Swapping residues in an antibody Fv modelled against ArsD

The surface this antibody Fv covers is a largely helical stretch and a neighbouring strand of ArsD, annotated as an arsenical resistance operon repressor from Arthrobacter. Every structure and binding effect described here is predicted by computer, not measured.

Target sequence: MPAIRIYEDHADTGAGGPDTDQTLMDLADNVRHLQSLGADIVRYDLASEPAAFTQGEIVRMFMQHIGSKGLPLTTVDGITVGTGTYPNRQQLLTFAGLDKATQE

Starting Fv: VH: QVQLQESGPGLVQPSQSLSITCTVSGFTPTNYIEHWVRQSPGKGLEWLGVIALGEGSRYNAAFISRLSISKDNSKSQVFFKMNSLQTNDTAIYFCVRVEFQEQLTVYWGQGTLVTVSA VL: DVLMTQTPLSLPVSLGDQASISCRSSQTLLDRFGETVLEWYLQKPGQSPKLLIYKVSNRASGVPDRFSGSGSGTDFTLKISRVEAADLGVYYCFQTLESSATFGGGTKLEIK

A model of the two together, with the target as the first chain:
Amino acid sequence: MPAIRIYEDHADTGAGGPDTDQTLMDLADNVRHLQSLGADIVRYDLASEPAAFTQGEIVRMFMQHIGSKGLPLTTVDGITVGTGTYPNRQQLLTFAGLDKATQE
Amino acid sequence: QVQLQESGPGLVQPSQSLSITCTVSGFTPTNYIEHWVRQSPGKGLEWLGVIALGEGSRYNAAFISRLSISKDNSKSQVFFKMNSLQTNDTAIYFCVRVEFQEQLTVYWGQGTLVTVSA
Amino acid sequence: DVLMTQTPLSLPVSLGDQASISCRSSQTLLDRFGETVLEWYLQKPGQSPKLLIYKVSNRASGVPDRFSGSGSGTDFTLKISRVEAADLGVYYCFQTLESSATFGGGTKLEIK
């Protein structure tokens, strides 16, 4: 299973308003759904889990050069696949190898 | 070998906008970010901003009102735009790629001279 | 913004001399994760800058061990144990904190 990691700063999302709140609710629902299918997806929040932001060189260097304003950061097996936006359901299915296009 | 090439206008008149394209070649990108830096005789090296693979960006506060950085990953291009140029914006403009796989690697373009002259 | 002050602005040397370049930051360069974020670049005449040192003391790939970086807090030093002609040029320190990035003003290493 591809290792999907989503690095987030929830404290910074409050300025985004109702659309950001819905996006985060959708993400939570989508992550739970894909996890129930066996996907390896982990979410990290900067304030709650700061140690996670030092575990890999990609996220470490991202924080040093871009900073928290560039979050969220999404990686698949250590490769950056998204910055600045949250993945939607179809993107998560693709990253996990659970969509029709990647299964063919 | 990773190579960066800036392509810009050379000469710009005051109050006009500057657009520079950074084209990256040499291998399939994995994990990288790109900075923009300029160099002038009176100010040395000045950091202008940075962009990650997607939409994440950060700008120098002194330039944020007139600067934007964007990219097209399908073409391996990063775009730099700065509005309202004045003569003290005359400089060599660089794109700078930082890769972080097993160790930090930094690639600089050769730079493009932009002259702002009435 | 973090102000980076380099001294000296010009450093004349003879080949084979030891050289020492100072960089002082207006605030600590320790990031929220406990790392000190300080890099050194060399720009040789007619060339783009190249990374020498990152995270205060780590040499970039291909950089000879006569280059060493040290420091903590707000005071940082680049040392060259035996200057060679290939080392001549302008040295810049550089910091990236979460909200800003800045270069020092440069130190020109040149022959007496």

Numbering runs sequentially along each chain, without an antibody scheme. Binder residues and swaps carry VH or VL; all other residues are the target's. Each mutant is built from and compared with the parent sequence, the best design up to that point.

1. The first mutant is VH p.Leu53Phe with VL p.Glu39Phe. VH Leu53, in CDR-H2, rests against Thr80 on the strand, while VL Glu39, in CDR-L1, only grazes His65. Predicted binding is unchanged, and the parent stays. VH Phe53 merely brushes Thr83 and VL Phe39 remains marginal to His65, so neither ring seems to find a surface that rewards its size.

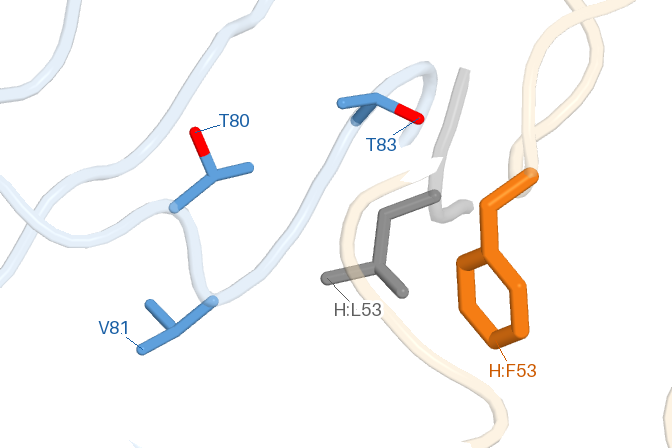
VH p.Leu53Phe beside Thr80, Val81 and Thr83, with the old side chain gray, the new one orange and target residues blue. Each close-up shows one of several predicted models, with close polar atoms joined by dashes; the text follows the consensus of the predictions, so the two can differ.

2. VL p.Thr96Asp/p.Leu97His alters CDR-L3, where VL Thr96 hydrogen-bonds to the Gln64 backbone and VL Leu97 has no lasting target contact. The mutant underperforms in silico and is dropped. It cannot be placed reliably on the target. A carboxylate so near the helix may be costly to desolvate, but either swap could be responsible.

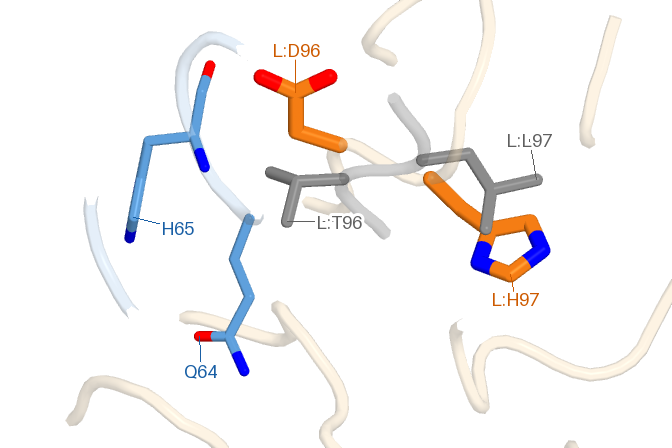
VL p.Thr96Asp/p.Leu97His with Gln64 and His65.

3. In VH p.Ile33Val/p.Arg58Ile, the outgoing CDR-H1 isoleucine lies against His65 and Ile66, and the CDR-H2 arginine hydrogen-bonds to their backbone. The pair is predicted to be neutral and is not kept. The pose shifts: VH Val33 retains its predecessor's partners, VH Ile58 meets Lys69 and Gly70, and VH Phe100 reaches His65. New packing may offset the lost hydrogen bonding.

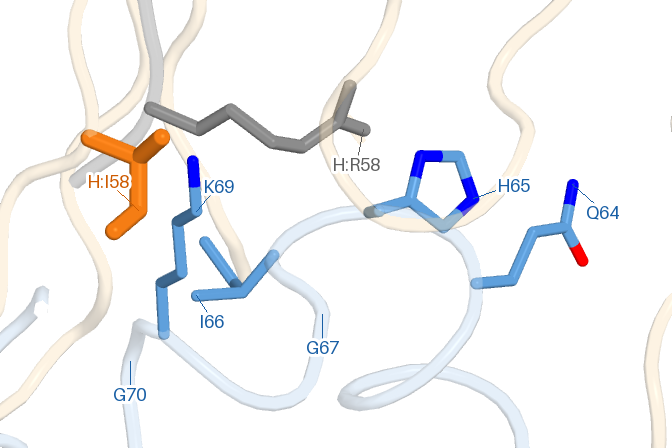
VH p.Arg58Ile near His65, Ile66, Lys69 and Gly70.

4. VH p.Val50Gln/p.Ile51Tyr replaces CDR-H2 neighbours, the first nestled against Ile66 and the second just skimming it. Predicted affinity decreases, so the parent stands. No dependable pose emerges. Plausibly, glutamine is too polar for this hydrophobic spot, or tyrosine too bulky for the base of the loop.

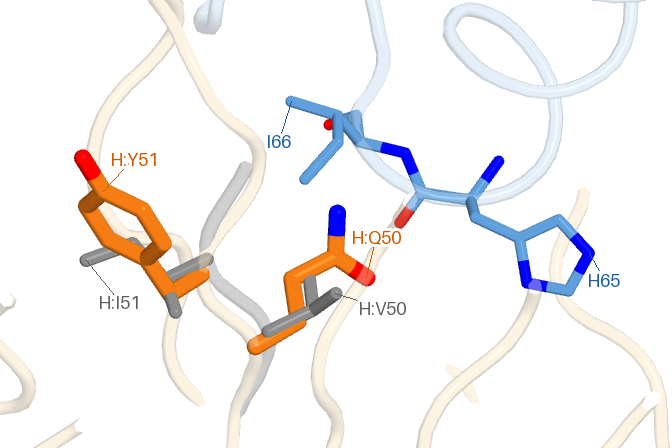
VH p.Val50Gln/p.Ile51Tyr laid onto the parent's pose, with His65 and Ile66.

5. VH p.Gly54Arg acts alone on a CDR-H2 glycine that lightly touches Thr83. The swap is predicted to be deleterious and is discarded. With the pose uncertain, contacts cannot explain why, though the loop may need glycine's backbone freedom or lack room for arginine beside the strand.

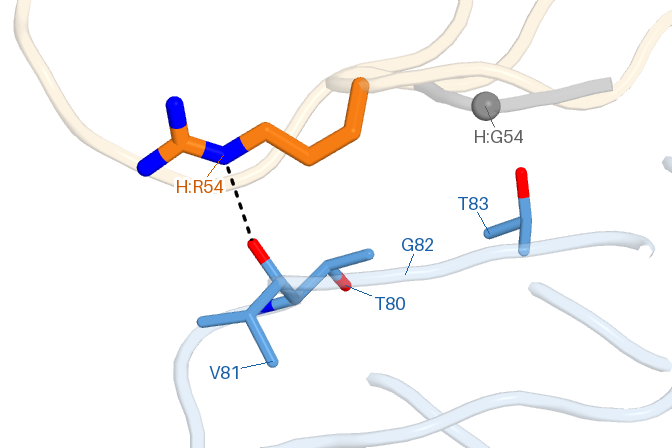
VH p.Gly54Arg next to the strand from Thr80 to Thr83.

6. VH p.Arg58Asn/p.Phe100Tyr changes the arginine bonded to the His65 and Ile66 backbone, along with a CDR-H3 ring lying on Ile58 and Met61. This mutant outperforms its parent in silico by a wide margin and becomes the parent sequence. VH Asn58 still bonds to the Ile66 backbone, and VH Tyr100 covers the same residues as before. A short amide may hold that bond with less loss of flexibility, but such similar contacts hardly explain the gain, and neither swap is isolated.

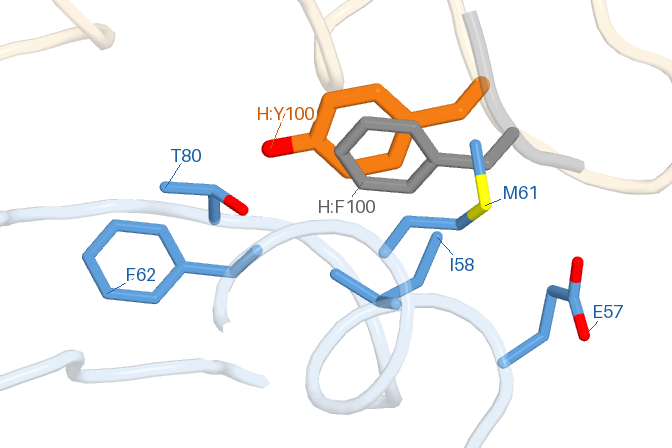
VH p.Phe100Tyr among Glu57, Ile58, Met61 and Phe62.

7. VH p.Asn58Leu comes with VL p.Glu35Arg. VH Asn58 bonds to the Ile66 backbone; VL Glu35, in CDR-L1, lies against Arg60, forms a salt bridge with it and hydrogen-bonds to Gln64. Predicted affinity is far lower, and both swaps are abandoned. The model finds no convincing pose. Arginine facing Arg60 would turn attraction into repulsion, the likelier cause given that mutant 3 tolerates a hydrophobic VH residue 58, although leucine may contribute.

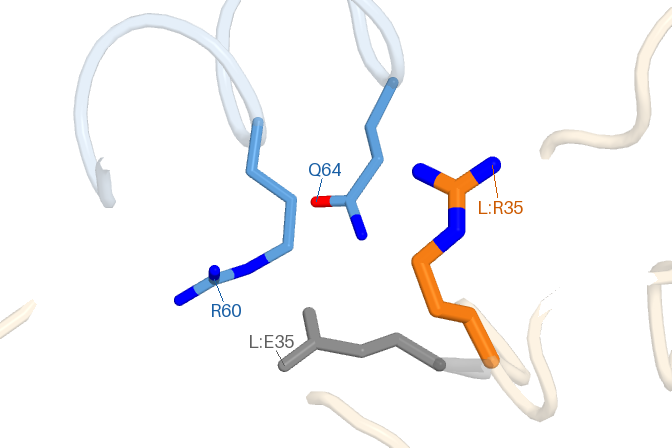
VL p.Glu35Arg laid onto the parent's pose, with Arg60 and Gln64.

8. VH p.Gln101Gly removes a CDR-H3 side chain that only skirts Glu57, Ile58 and Gly78. Predicted binding stays level, as the parent remains in place. VH Gly101 has no persistent contact, and VH Tyr100 trades Ile58 for His65. The glutamine apparently contributes little.

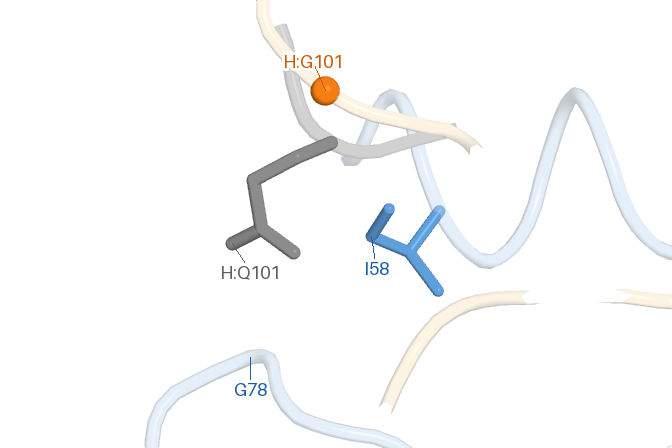
VH p.Gln101Gly near Ile58 and Gly78.

9. VL p.Ser99Gly trims a CDR-L3 serine in faint contact with Ile66. Predicted affinity increases, and the mutant becomes the parent sequence. VL Gly99 makes a backbone-to-backbone hydrogen bond with Gln64, probably because glycine lets the loop bend closer. VH His35 and VH Val98 gain packing on His65, and VH Ile33 moves from Ile66 to Met61, while VH Tyr100 leaves Ile58 and VH Asn31 releases Gly78.

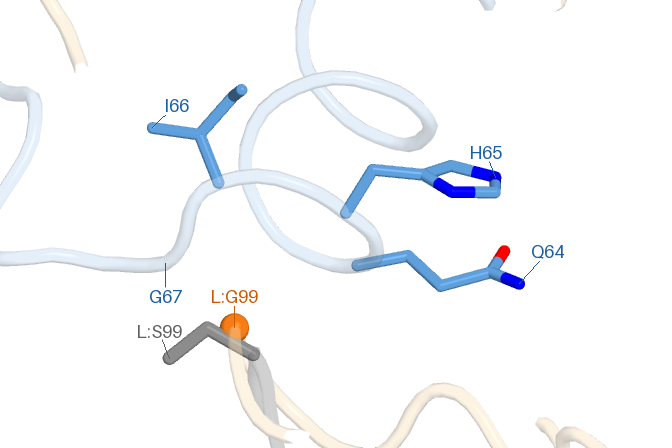
VL p.Ser99Gly alongside Gln64, His65, Ile66 and Gly67.

10. VH p.Tyr100Phe is paired with VL p.Gly99Asn. VH Tyr100 now lies on Glu57 and Met61, and VL Gly99 holds its backbone bond to Gln64. Predicted binding is reduced, and neither swap is retained. VH Phe100 keeps only Met61. VL Asn99 touches Gly67 and bonds to Ser68 and the Lys69 backbone, but both it and VL Thr96 lack their former bonds to Gln64. That exchange may be unfavorable, though the missing tyrosine hydroxyl could also matter.

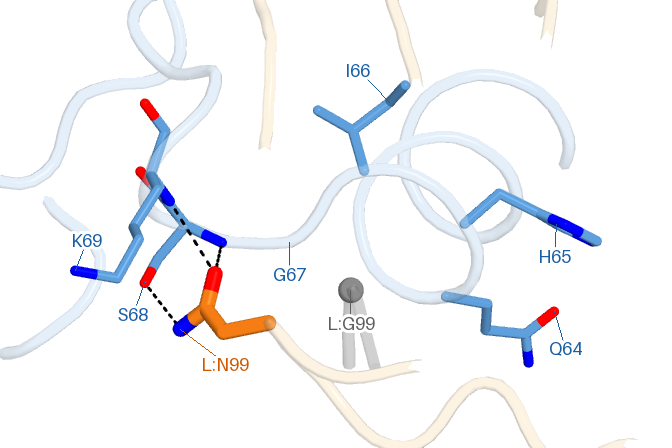
VL p.Gly99Asn with the segment from Gln64 to Lys69.

11. The next mutant combines VH p.Glu55Gly and VL p.Thr96Ile. VH Glu55, in CDR-H2, bonds to Thr83 through its backbone and leans on Thr85; VL Thr96 bonds to Gln64 and lies against His65. The combination underperforms in silico and is set aside. VL Ile96 keeps only His65. VH Gly55 still bonds to Thr83 but loses the backbone-to-backbone pairing and Thr85, and VH Ala52 and VH Leu53 let go of Thr83. A looser CDR-H2 is one possible cause.

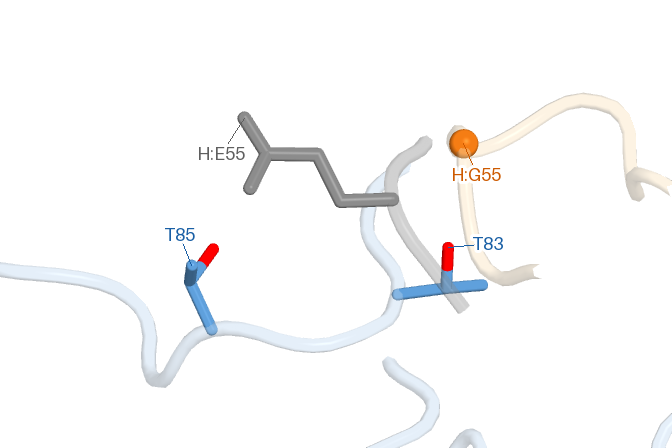
VH p.Glu55Gly with Thr83 and Thr85.

12. VH p.Tyr100Ser takes away the ring that covers Glu57 and Met61. The swap is predicted to be neutral, so tyrosine stays. VH Ser100 still touches both residues and adds a hydrogen bond to Glu57, which may compensate for its smaller surface. An aromatic ring appears dispensable in this background.

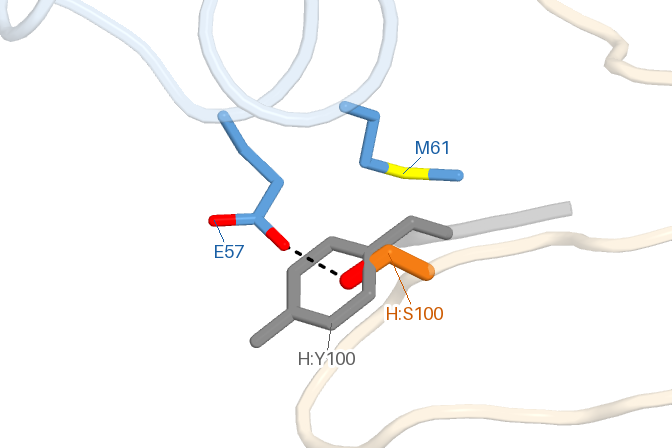
VH p.Tyr100Ser with Glu57 and Met61.

13. VH p.Leu53Gly changes a residue whose backbone now bonds to Thr83. Predicted affinity is lower, and leucine is kept. The bond survives, but packing is lost between VH Ala52 and Thr83, VH Ile33 and Met61, and VH His35 and His65, despite some gains at Ile58 and Gln64. Since phenylalanine is tolerated in mutant 1, a substantial side chain may help steady the loop.

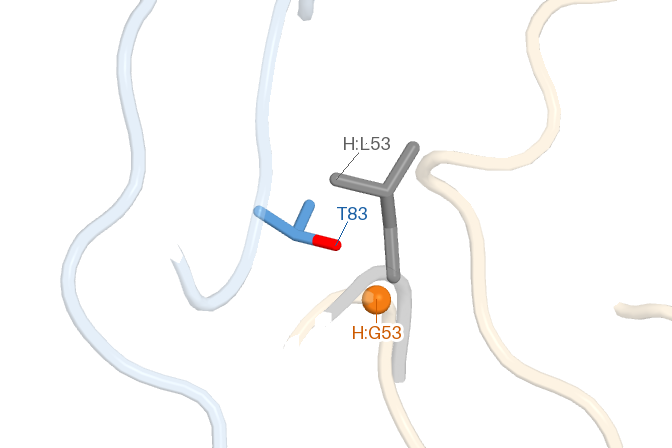
VH p.Leu53Gly near Thr83, with the parent laid onto the mutant's pose.

14. VH p.Gly56Asp accompanies VL p.Arg32Ser. VH Gly56, in CDR-H2, bonds to Thr83 through its backbone, and VL Arg32, in CDR-L1, grazes Leu46. The pair is predicted to be strongly deleterious and is rejected. VH Asp56 sits against Gly70 and Thr83 and bonds to the latter, but VH Ala52, VH Leu53 and VH Glu55 lose links to Thr83. VL Ser32 has no stable contact. Burying a charge may be expensive, although the VL swap cannot be excluded.

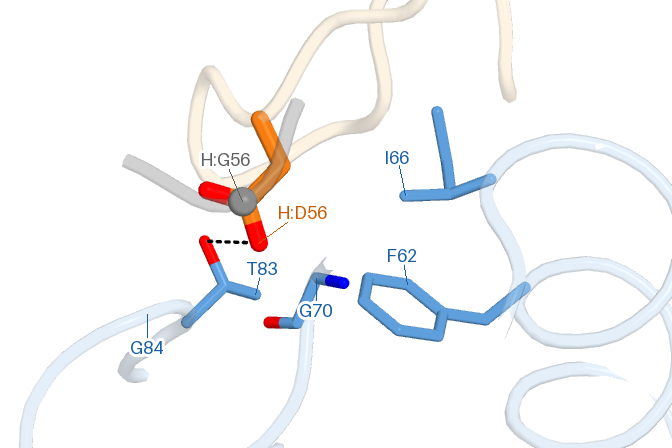
VH p.Gly56Asp among Phe62, Ile66, Gly70, Thr83 and Gly84.

15. VH p.Thr30Ile/p.Leu104Gln replaces a CDR-H1 threonine glancing off Ile79 and a CDR-H3 leucine now scarcely reaching Met61. Predicted binding is essentially unchanged, and the parent carries on. Both new side chains pack against those partners, and VL Lys55 gains a salt bridge to Glu57, but VH Ile33 loses Met61 and VH Tyr100 trades Glu57 for Ile58. The gains and losses seem to cancel.

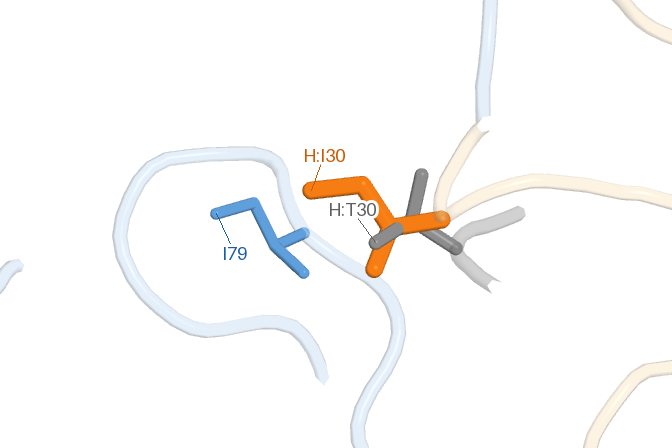
VH p.Thr30Ile beside Ile79.

16. VH p.Gly56Asn joins VL p.Thr96Ile. The glycine's backbone bonds to Thr83, while the threonine bonds to Gln64 and touches His65. Predicted binding is improved, and both swaps are adopted. VH Asn56 fits against Gly70 and Thr83, bonding to the Gly70 backbone and to Thr83; VL Ile96 stays on His65. VH Leu53 gains Val81, and VH Ile33 returns from Met61 to Ile66. Unlike aspartate, an amide is uncharged and can donate hydrogen bonds, which may suit this spot. VL Ile96 also appears in the weaker mutant 11, but neither swap is tested alone.

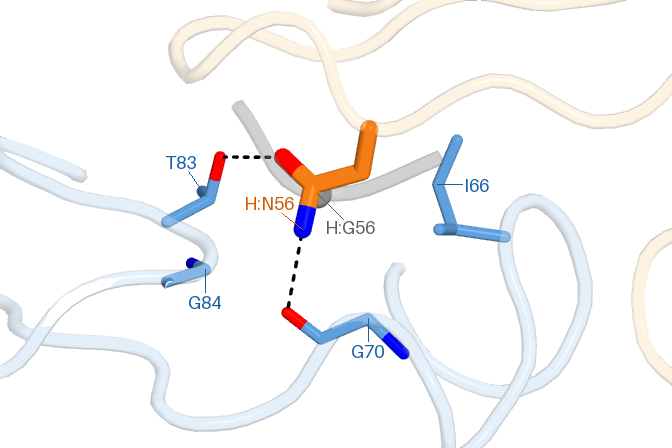
VH p.Gly56Asn among Ile66, Gly70, Thr83 and Gly84.

The best design overall is mutant 16, carrying VH p.Gly56Asn/p.Arg58Asn/p.Phe100Tyr and VL p.Thr96Ile/p.Ser99Gly. Its predicted affinity is far higher than that of the starting Fv, and its interface is modelled with confidence.

Final Fv: VH: QVQLQESGPGLVQPSQSLSITCTVSGFTPTNYIEHWVRQSPGKGLEWLGVIALGENSNYNAAFISRLSISKDNSKSQVFFKMNSLQTNDTAIYFCVRVEYQEQLTVYWGQGTLVTVSA VL: DVLMTQTPLSLPVSLGDQASISCRSSQTLLDRFGETVLEWYLQKPGQSPKLLIYKVSNRASGVPDRFSGSGSGTDFTLKISRVEAADLGVYYCFQILEGSATFGGGTKLEIK

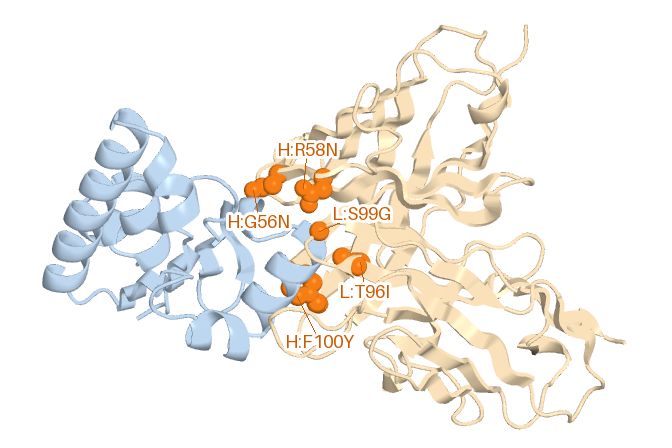
The whole final complex, with the target pale blue, the binder pale orange and side chains that differ from the start as orange spheres.

Against this target, the predictions favor hydrophobic cover for the helical face, bordered by short polar groups. VH Ile33, VH Val50, VH Ala52 and VL Ile96 cover His65 and Ile66, while VL Phe33 spans Phe53, Thr54, Arg60, Met63 and Gln64. VH residue 100 meets Met61 and can be tyrosine or serine. Arg60 appears to want an acidic partner, VL Glu35, and the Gln64 backbone is best approached by glycine at VL 99, the only gain traced to a single swap.

Toward the strand, the predictions favor keeping glycine at VH 54 and a sizeable hydrophobic side chain at VH 53, with VH Asn31 bonded to Gly78 and Thr80. Uncharged amides at VH 56 and VH 58 reach Thr83 and the backbone of Gly70 and Ile66. The predictions disfavor arginine at VH 54 and glycine at VH 53. On the weaker evidence of paired swaps, they also argue against positive charge opposite Arg60, aspartate at VH 56 or VL 96, and larger, more polar residues at VH 50 and VH 51.